# Reading an antibody interface on a Clostridium HEPN protein

A lysine on a helix marks this site, offering a binder both a charged tip and a greasy stem. The target is a HEPN domain-containing protein from Clostridium, and the binder is an antibody Fv. All structures and outcomes here come from computation rather than experiment.

Target: MIKIKINGADPDTFNKNYKDAKAYHNRAEQFLSEGQYPSVVFNVASIALERYLIALGNLYGIDAENHNYGSLMDSVEIVIDFPEDLNKEIRFLDVVYDICSVDNSYSKNPDLLDLHQILVICSKVKNIIDEINDYPQNF

Starting binder: VH: QVQLVQSGAEVKKPGASVKVSCKAFGYTFTSHGIHWVRQAPGQGLEWVGWILPLRGVTRYAQKFQGRVTMTRDTSISTAYMELSRLRSDDTAVYYCARSRSITSYALDSWGQGTMVTVSS VL: DIQMTQSPSSVSASVGDRVTIACQASQYIYNFLNWYQQRPGKAPQLLIYAARRLHSGVPSRFSGSGSGTDFTLTINSLQPEDFATYYCQQDSLSTLTFGGGTKLEIK

The predicted pose of the binder on its target:
Amino acid sequence: MIKIKINGADPDTFNKNYKDAKAYHNRAEQFLSEGQYPSVVFNVASIALERYLIALGNLYGIDAENHNYGSLMDSVEIVIDFPEDLNKEIRFLDVVYDICSVDNSYSKNPDLLDLHQILVICSKVKNIIDEINDYPQNF
Amino acid sequence: QVQLVQSGAEVKKPGASVKVSCKAFGYTFTSHGIHWVRQAPGQGLEWVGWILPLRGVTRYAQKFQGRVTMTRDTSISTAYMELSRLRSDDTAVYYCARSRSITSYALDSWGQGTMVTVSS
Amino acid sequence: DIQMTQSPSSVSASVGDRVTIACQASQYIYNFLNWYQQRPGKAPQLLIYAARRLHSGVPSRFSGSGSGTDFTLTINSLQPEDFATYYCQQDSLSTLTFGGGTKLEIK
């Protein structure tokens, strides 16, 4: 298996995307604590997750053209092994996100469990980024 | 000091229900998850489920779906677990435990445990 | 559905020894693994989270290693209070699974 070295990353691009991801993530958690509708919190968390996946790719010099979760995952899985369940859930969000964001005819809004799930996903992806960024010799 | 204090031991007959309480001290109750973990005599640890006190979201292990209900009362910082249709193999110590956060499930503080004995 | 397998189920050792305890996940879980110590008659206590990070107040003789599916807890220079049962636990997503435990006994 050929792995791309982490030292190919653009630190400025990574730092910008990672900072943005954390800001959206924190905002989603603040909205949760304030009692905002689950769809509002979920939508903010979905932006955080997109930014985390972009930042993860930036660590390996990957600049994905498509920012849907399936394309982002295809890009980062070249160099990073994800837990199987985490991979499946991130890719499943493309289906839910498209339904919620594009076509109101399906009328399916995220509930509290859906919103909690995407926040867990955000935290897990952030942990992967932090481990890689803080301990690059392990990768 | 973070502390979780549980209700006392219970003896039940098969078919009954039991409700165990877990009162939290020393932290913001709504900022962490509460998990329930049981341990049958001489056995290992078995996760039962979690509740997020802020909005009452729950998740249960598949084995307990339909028999367990987790609730909380945020005004008294107390979580509850109710297990119904008890069987002899439900005899165990039931622990409540706090997670590091609502999304990180390392259990960093544990209650003292509540022995539930199910016998005819 | 992630099974956690610990080995050995028990180990005998002396004060001052180095002991390793293994934990294997049935699928790839990256570093989403925690370790607990349970002394007889007591509740479990968190030792290590994220496979290798020591929880606050845990002595430095404890260390964790591994990622993916194979994990190890190491105890250097065993002390009398270390004779206990040790559990691994996965939290790779929204559910938890514990290993079967490893009982560390005095030789």

Binder residues carry HC (heavy chain) or LC (light chain), and unlabelled residues belong to the target. Numbering is sequential along each chain. Each design modifies the baseline, the best binder so far, and its swaps are kept only if it does better.

## The LC aromatics around P83

Design 1. If you swap Y to E at HC position 105 and F to Y at LC position 32, predicted binding drops sharply. In the baseline, HC Y105 hydrogen-bonds to H116, while LC F32 nestles among P83, K124, N127 and I128. The variant has no reliable placement, so either swap could be responsible.

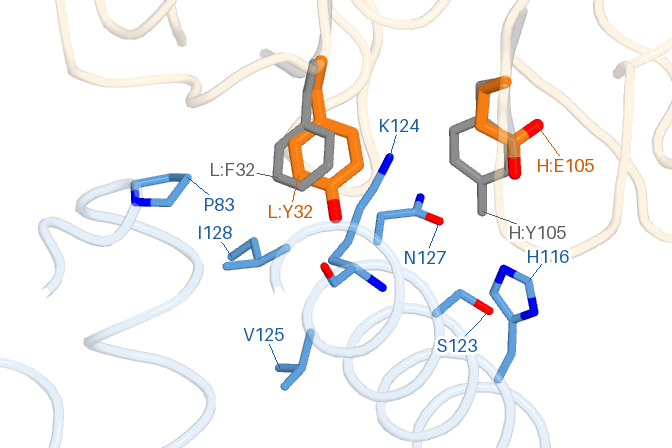
LC F to Y at 32 and HC Y to E at 105, overlaid on the baseline pose near P83, H116 and K124, with old side chains gray, new ones orange and target residues blue. In every panel, a dashed line is a polar contact in that particular model; the description keeps to bonds found in a majority of the models.

Design 2. Swapping Y to D at LC position 28 and F to V at LC position 32 is a large predicted loss. LC Y28 normally lies against D81, F82 and P83. No dependable complex emerges, perhaps because both rings leave P83 and an acid arrives near D81.

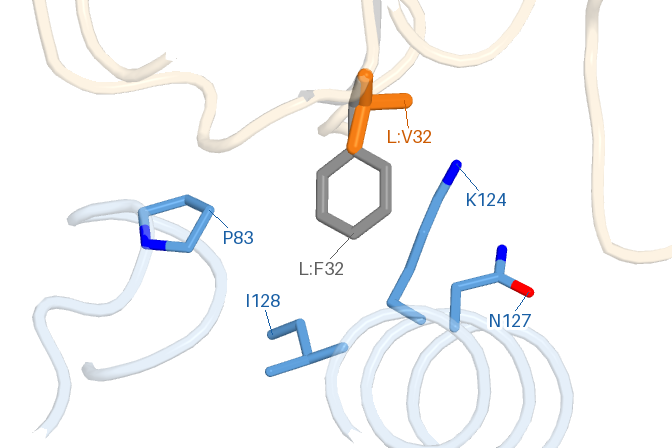
LC F to V at 32, overlaid on the baseline pose beside P83, K124, N127 and I128.

Design 3. Here is the call for Y to N at LC position 30, F to T at LC position 32 and D to Q at LC position 91: predicted binding is far down. The new contacts are uncertain. Small polar groups probably cannot replace the rings covering P83 and I128, and neutral glutamine cannot reproduce the salt bridge from LC D91 to K124, the site's lysine.

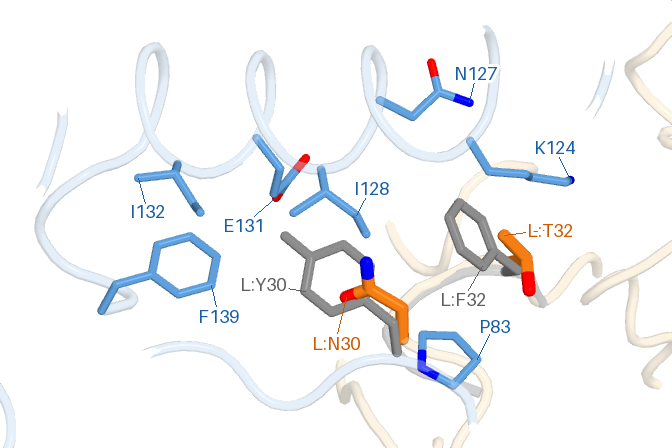
LC Y to N at 30 and F to T at 32, overlaid on the baseline pose near P83, I128 and F139.

## The third HC loop and the E131 edge

Design 4. With I to F at HC position 102 and R to L at LC position 52 installed, expect an inferior binder. HC F102 rests against L32 and H116, which isoleucine only grazes. However, LC L52 gives up the salt bridge to E131, and HC R55 stops packing against L32. These losses seem to outweigh the added packing.

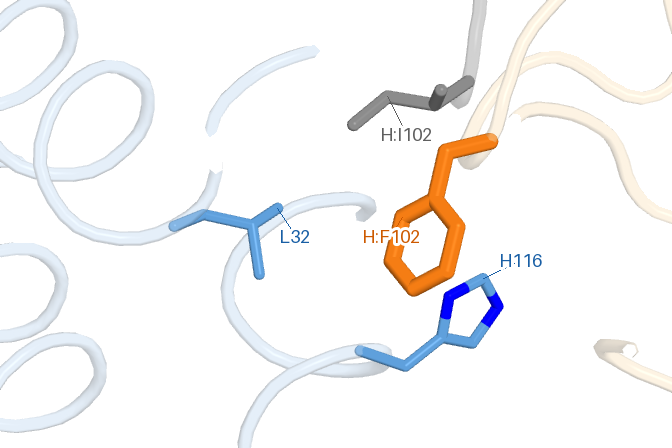
HC I to F at 102, beside L32 and H116.

Design 5. If you swap T to R at HC position 103 and R to Y at LC position 52, modelled binding falls steeply, with no trustworthy pose. HC T103 fits against L119 and V120 and hydrogen-bonds to S123. Arginine may be too long there, and LC Y52 has no charge to offer E131.

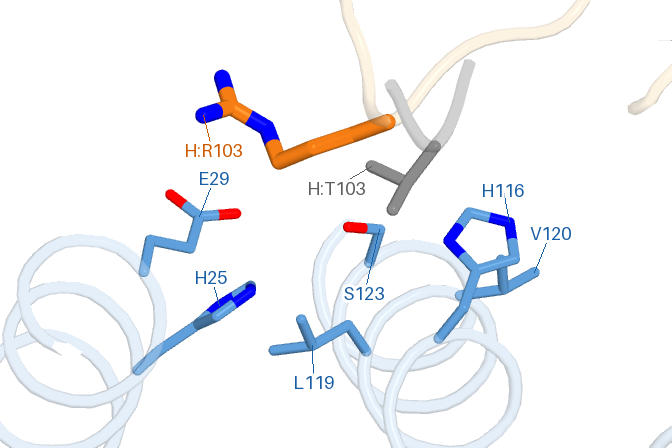
HC T to R at 103, overlaid on the baseline pose near E29, L119, V120 and S123.

## The second HC loop and the LC face

Design 6. Swapping L to Q at HC position 54 and Y to F at LC position 30 is a predicted gain, and this becomes the baseline. HC Q54 replaces packing against L32 and S33 with hydrogen bonds to their backbone. LC F30 keeps the contacts with P83, I128, E131 and F139, suggesting that the hydroxyl is dispensable. Either swap could supply the gain.

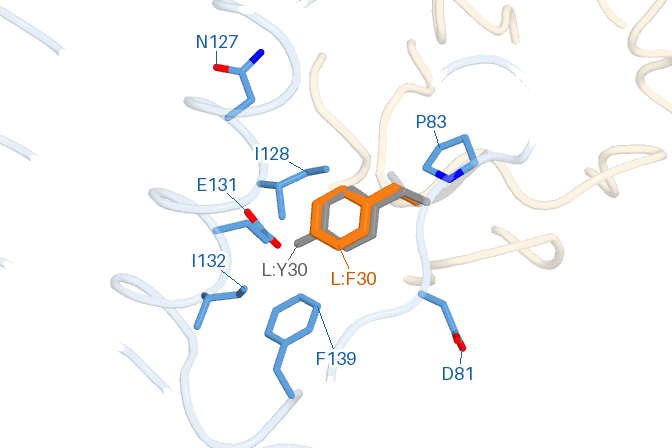
LC Y to F at 30, among P83, I128, E131 and F139.

Design 7. Here is the call for T to Y at HC position 58, S to M at LC position 92 and L to I at LC position 93: computed binding is far down. HC T58 and LC S92 only brush L113 and K124 respectively, while LC L93 leans on D85. The variant cannot be placed reliably, and these modest contacts do not explain why.

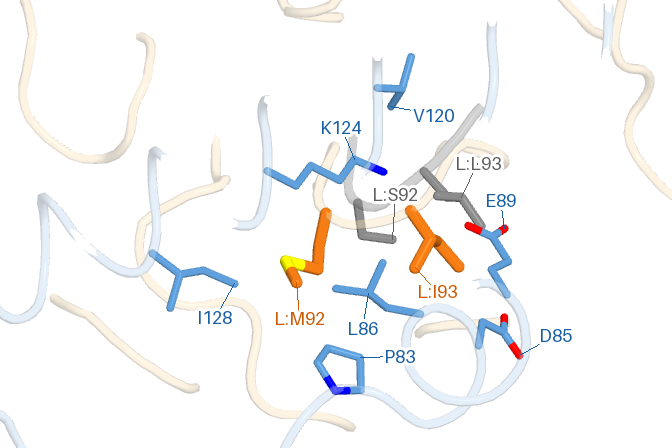
LC S to M at 92 and L to I at 93, near D85, L86 and K124.

Design 8. With L to H at HC position 52, F to W at LC position 30 and R to F at LC position 52 installed, expect a much poorer binder. Its pose is unresolved. Histidine makes the contact with H116 more polar, tryptophan may crowd P83 and I128, and LC F52 cannot form a salt bridge with E131.

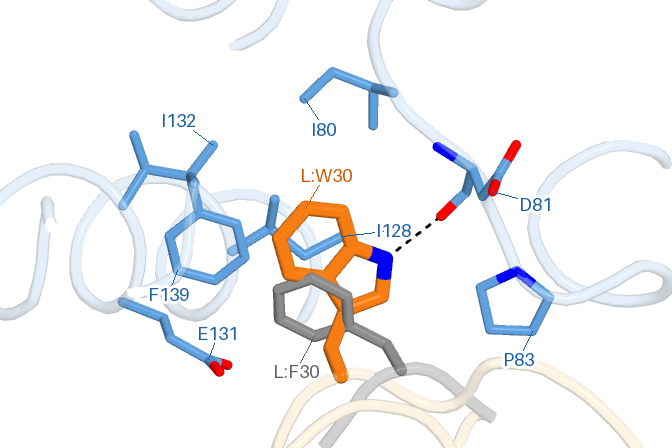
LC F to W at 30, near P83, I128, E131 and F139.

## Along the helix from H116 to I128

Design 9. If you swap R to S at HC position 59, F to W at LC position 32 and D to W at LC position 91, predicted binding plunges. No convincing complex forms. HC R59 hardly reaches Q117, so the likelier causes are bulky rings crowding K124 and the removal of its acidic partner.

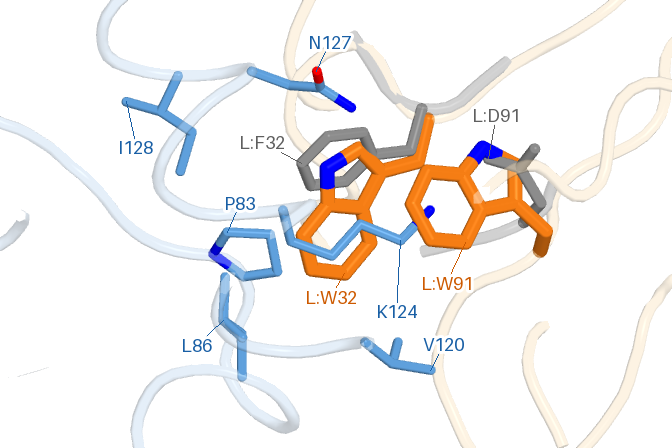
LC F to W at 32 and D to W at 91, overlaid on the baseline pose around P83, K124 and I128.

Design 10. Swapping W to S at HC position 50, T to Q at HC position 103 and Q to G at LC position 27 is a large predicted loss. HC Q103 still meets L119 and V120 and adds a hydrogen bond to E29, and LC Q27 has little contact to lose. But H116 loses both the HC W50 ring and the hydrogen bond from HC Y105, which probably costs more than the new contacts repay.

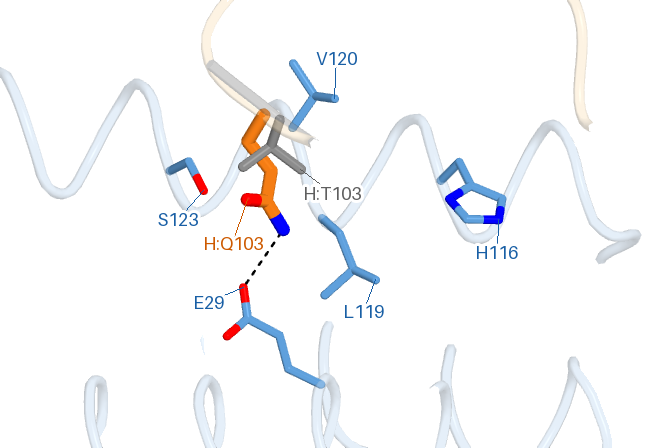
HC T to Q at 103, beside E29, L119, V120 and S123.

Design 11. Here is the call for T to L at HC position 58 and F to Y at LC position 32: predicted binding is down. HC position 58 still only skims L113. LC Y32 hydrogen-bonds to N127 and the K124 backbone but leaves I128, apparently a poor trade. Since this tyrosine is compatible with a defined pose, HC E105 may explain the larger drop in design 1.

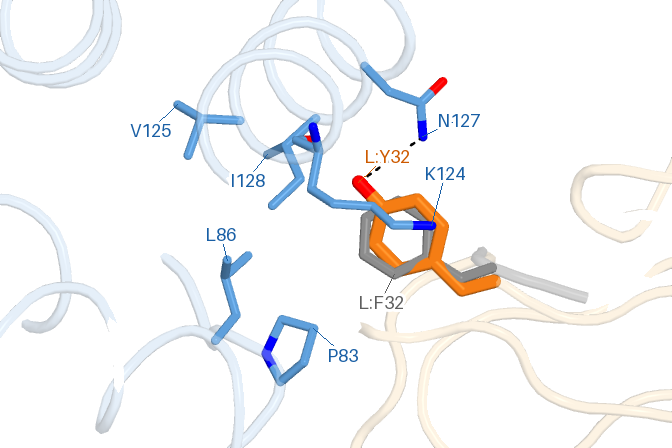
LC F to Y at 32, among P83, K124, N127 and I128.

## The target's leucine patch and the first LC loop

Design 12. With Q to L at HC position 54, R to Y at HC position 55 and D to E at LC position 91 installed, expect a superior binder. It becomes the baseline.

HC position 54 returns to its starting leucine, and both HC positions give up backbone hydrogen bonds. HC L54 packs against L32 and HC Y55 covers L32 and L112, plausibly a better match for this nonpolar patch. The longer LC E91 preserves the salt bridge and backbone hydrogen bond with K124. Elsewhere, LC F32 reaches L86, LC N31 bonds to N127 and the LC L93 backbone bonds to D85, while LC S94 releases Q117. No single swap can claim the gain.

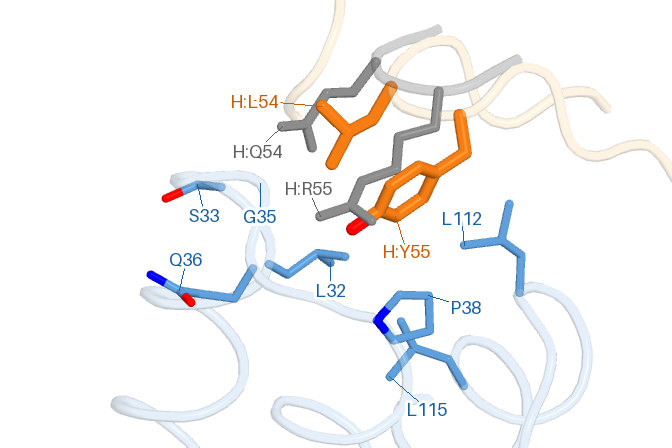
HC Q to L at 54 and R to Y at 55, near L32, S33 and L112.

Design 13. If you swap N to P at LC position 31, F to Y at LC position 32 and R to H at LC position 53, predicted binding goes down. Proline forfeits hydrogen bonds to N127 and E131, and histidine replaces salt bridges to E131 and D134 with a hydrogen bond to E131. LC Y32 bonds to the K124 backbone but leaves L86 and N127. LC F30 also loses much of its packing, suggesting that the loop shifts.

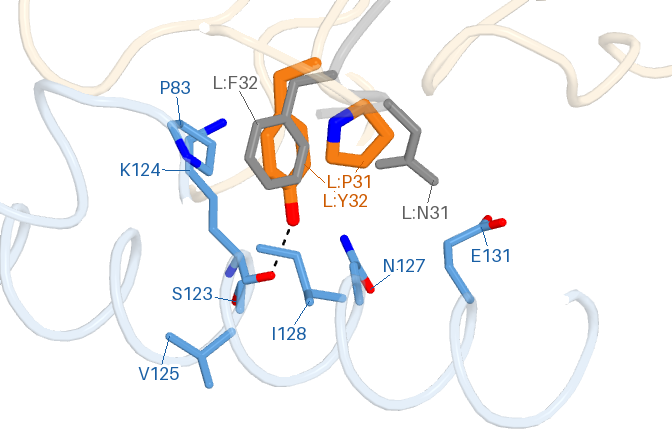
LC N to P at 31 and F to Y at 32, near K124, N127, I128 and E131.

Design 14. Swapping Y to G at HC position 55 and Y to L at LC position 28 is a loss for modelled binding. Glycine scarcely meets L112, and neither it nor HC L54 packs against L32. LC L28 touches F139 instead of D81, F82 and P83. Uncovering both ends of the site probably accounts for the decline.

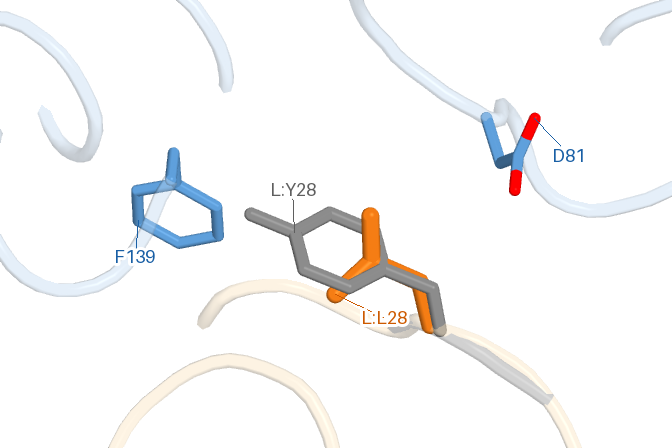
LC Y to L at 28 near D81 and F139, with the baseline overlaid on the new pose.

Design 15. Here is the call for T to W at HC position 103, Y to W at LC position 28 and F to V at LC position 32: predicted binding is far down. The geometry is uncertain. Tryptophan may overfill the threonine's place by L119 and S123 or fit poorly along D81 to P83, while valine is probably too short to span P83 and I128.

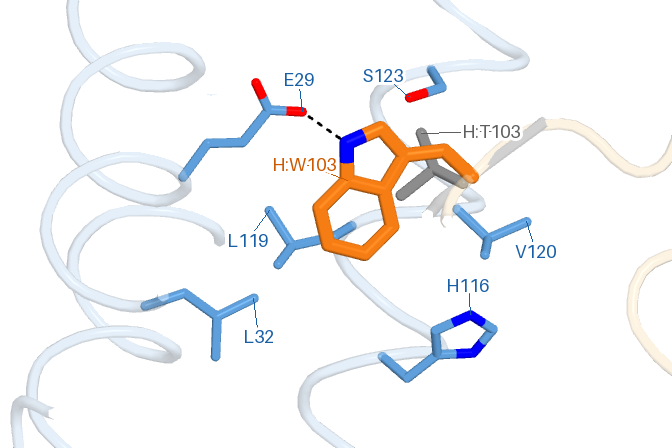
HC T to W at 103, near H116, L119, V120 and S123.

Design 16. With F to M at LC position 32 and R to K at LC position 52 installed, expect a far weaker binder. LC K52 retains the E131 salt bridge, though not the Y135 contact. LC M32 holds K124 and I128 but lets go of P83, L86 and N127, and LC Y28 slips off D81 and F82. A flexible nonpolar chain seems a poor substitute for the flat ring.

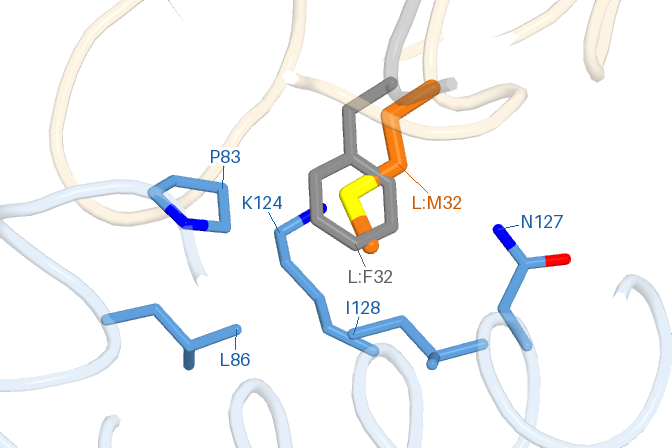
LC F to M at 32, among P83, L86, K124, N127 and I128.

## The whole interface

Design 12 is the best overall, with a confidently modelled interface and much better predicted binding than the start. It carries R to Y at HC position 55, Y to F at LC position 30 and D to E at LC position 91.

Final binder: VH: QVQLVQSGAEVKKPGASVKVSCKAFGYTFTSHGIHWVRQAPGQGLEWVGWILPLYGVTRYAQKFQGRVTMTRDTSISTAYMELSRLRSDDTAVYYCARSRSITSYALDSWGQGTMVTVSS VL: DIQMTQSPSSVSASVGDRVTIACQASQYIFNFLNWYQQRPGKAPQLLIYAARRLHSGVPSRFSGSGSGTDFTLTINSLQPEDFATYYCQQESLSTLTFGGGTKLEIK

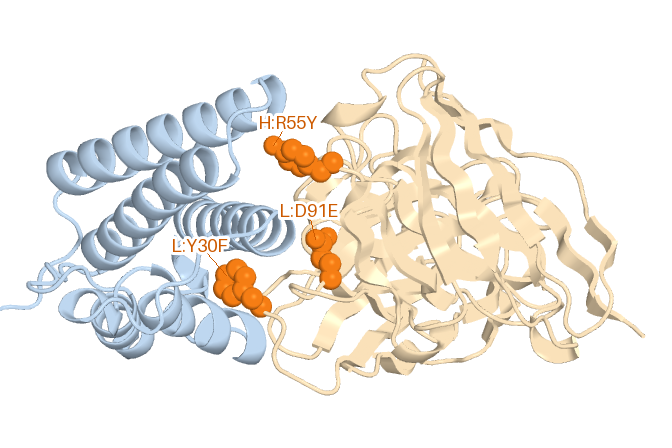
The final complex, with the target pale blue, the binder pale orange and side chains that differ from the start as orange spheres.

The predictions favor an aromatic cluster around P83, made of LC Y28, LC F30 and LC F32. Beside it they favor an acid at LC position 91 for K124, LC N31 for N127 and E131, and arginines at LC positions 52 and 53 for the acidic edge at E131 and D134. On the other side, they favor HC W50 and HC Y105 at H116, compact HC T103 at S123, and HC L54 and HC Y55 over the target's leucine patch.

Because the swaps come in groups, these preferences are inferences. Still, every design that replaces LC F32 or LC R52 is predicted to bind worse, as is every design that enlarges HC T103 or removes the acid facing K124. The predictions argue against those moves, and against giving up ring packing for an extra hydrogen bond.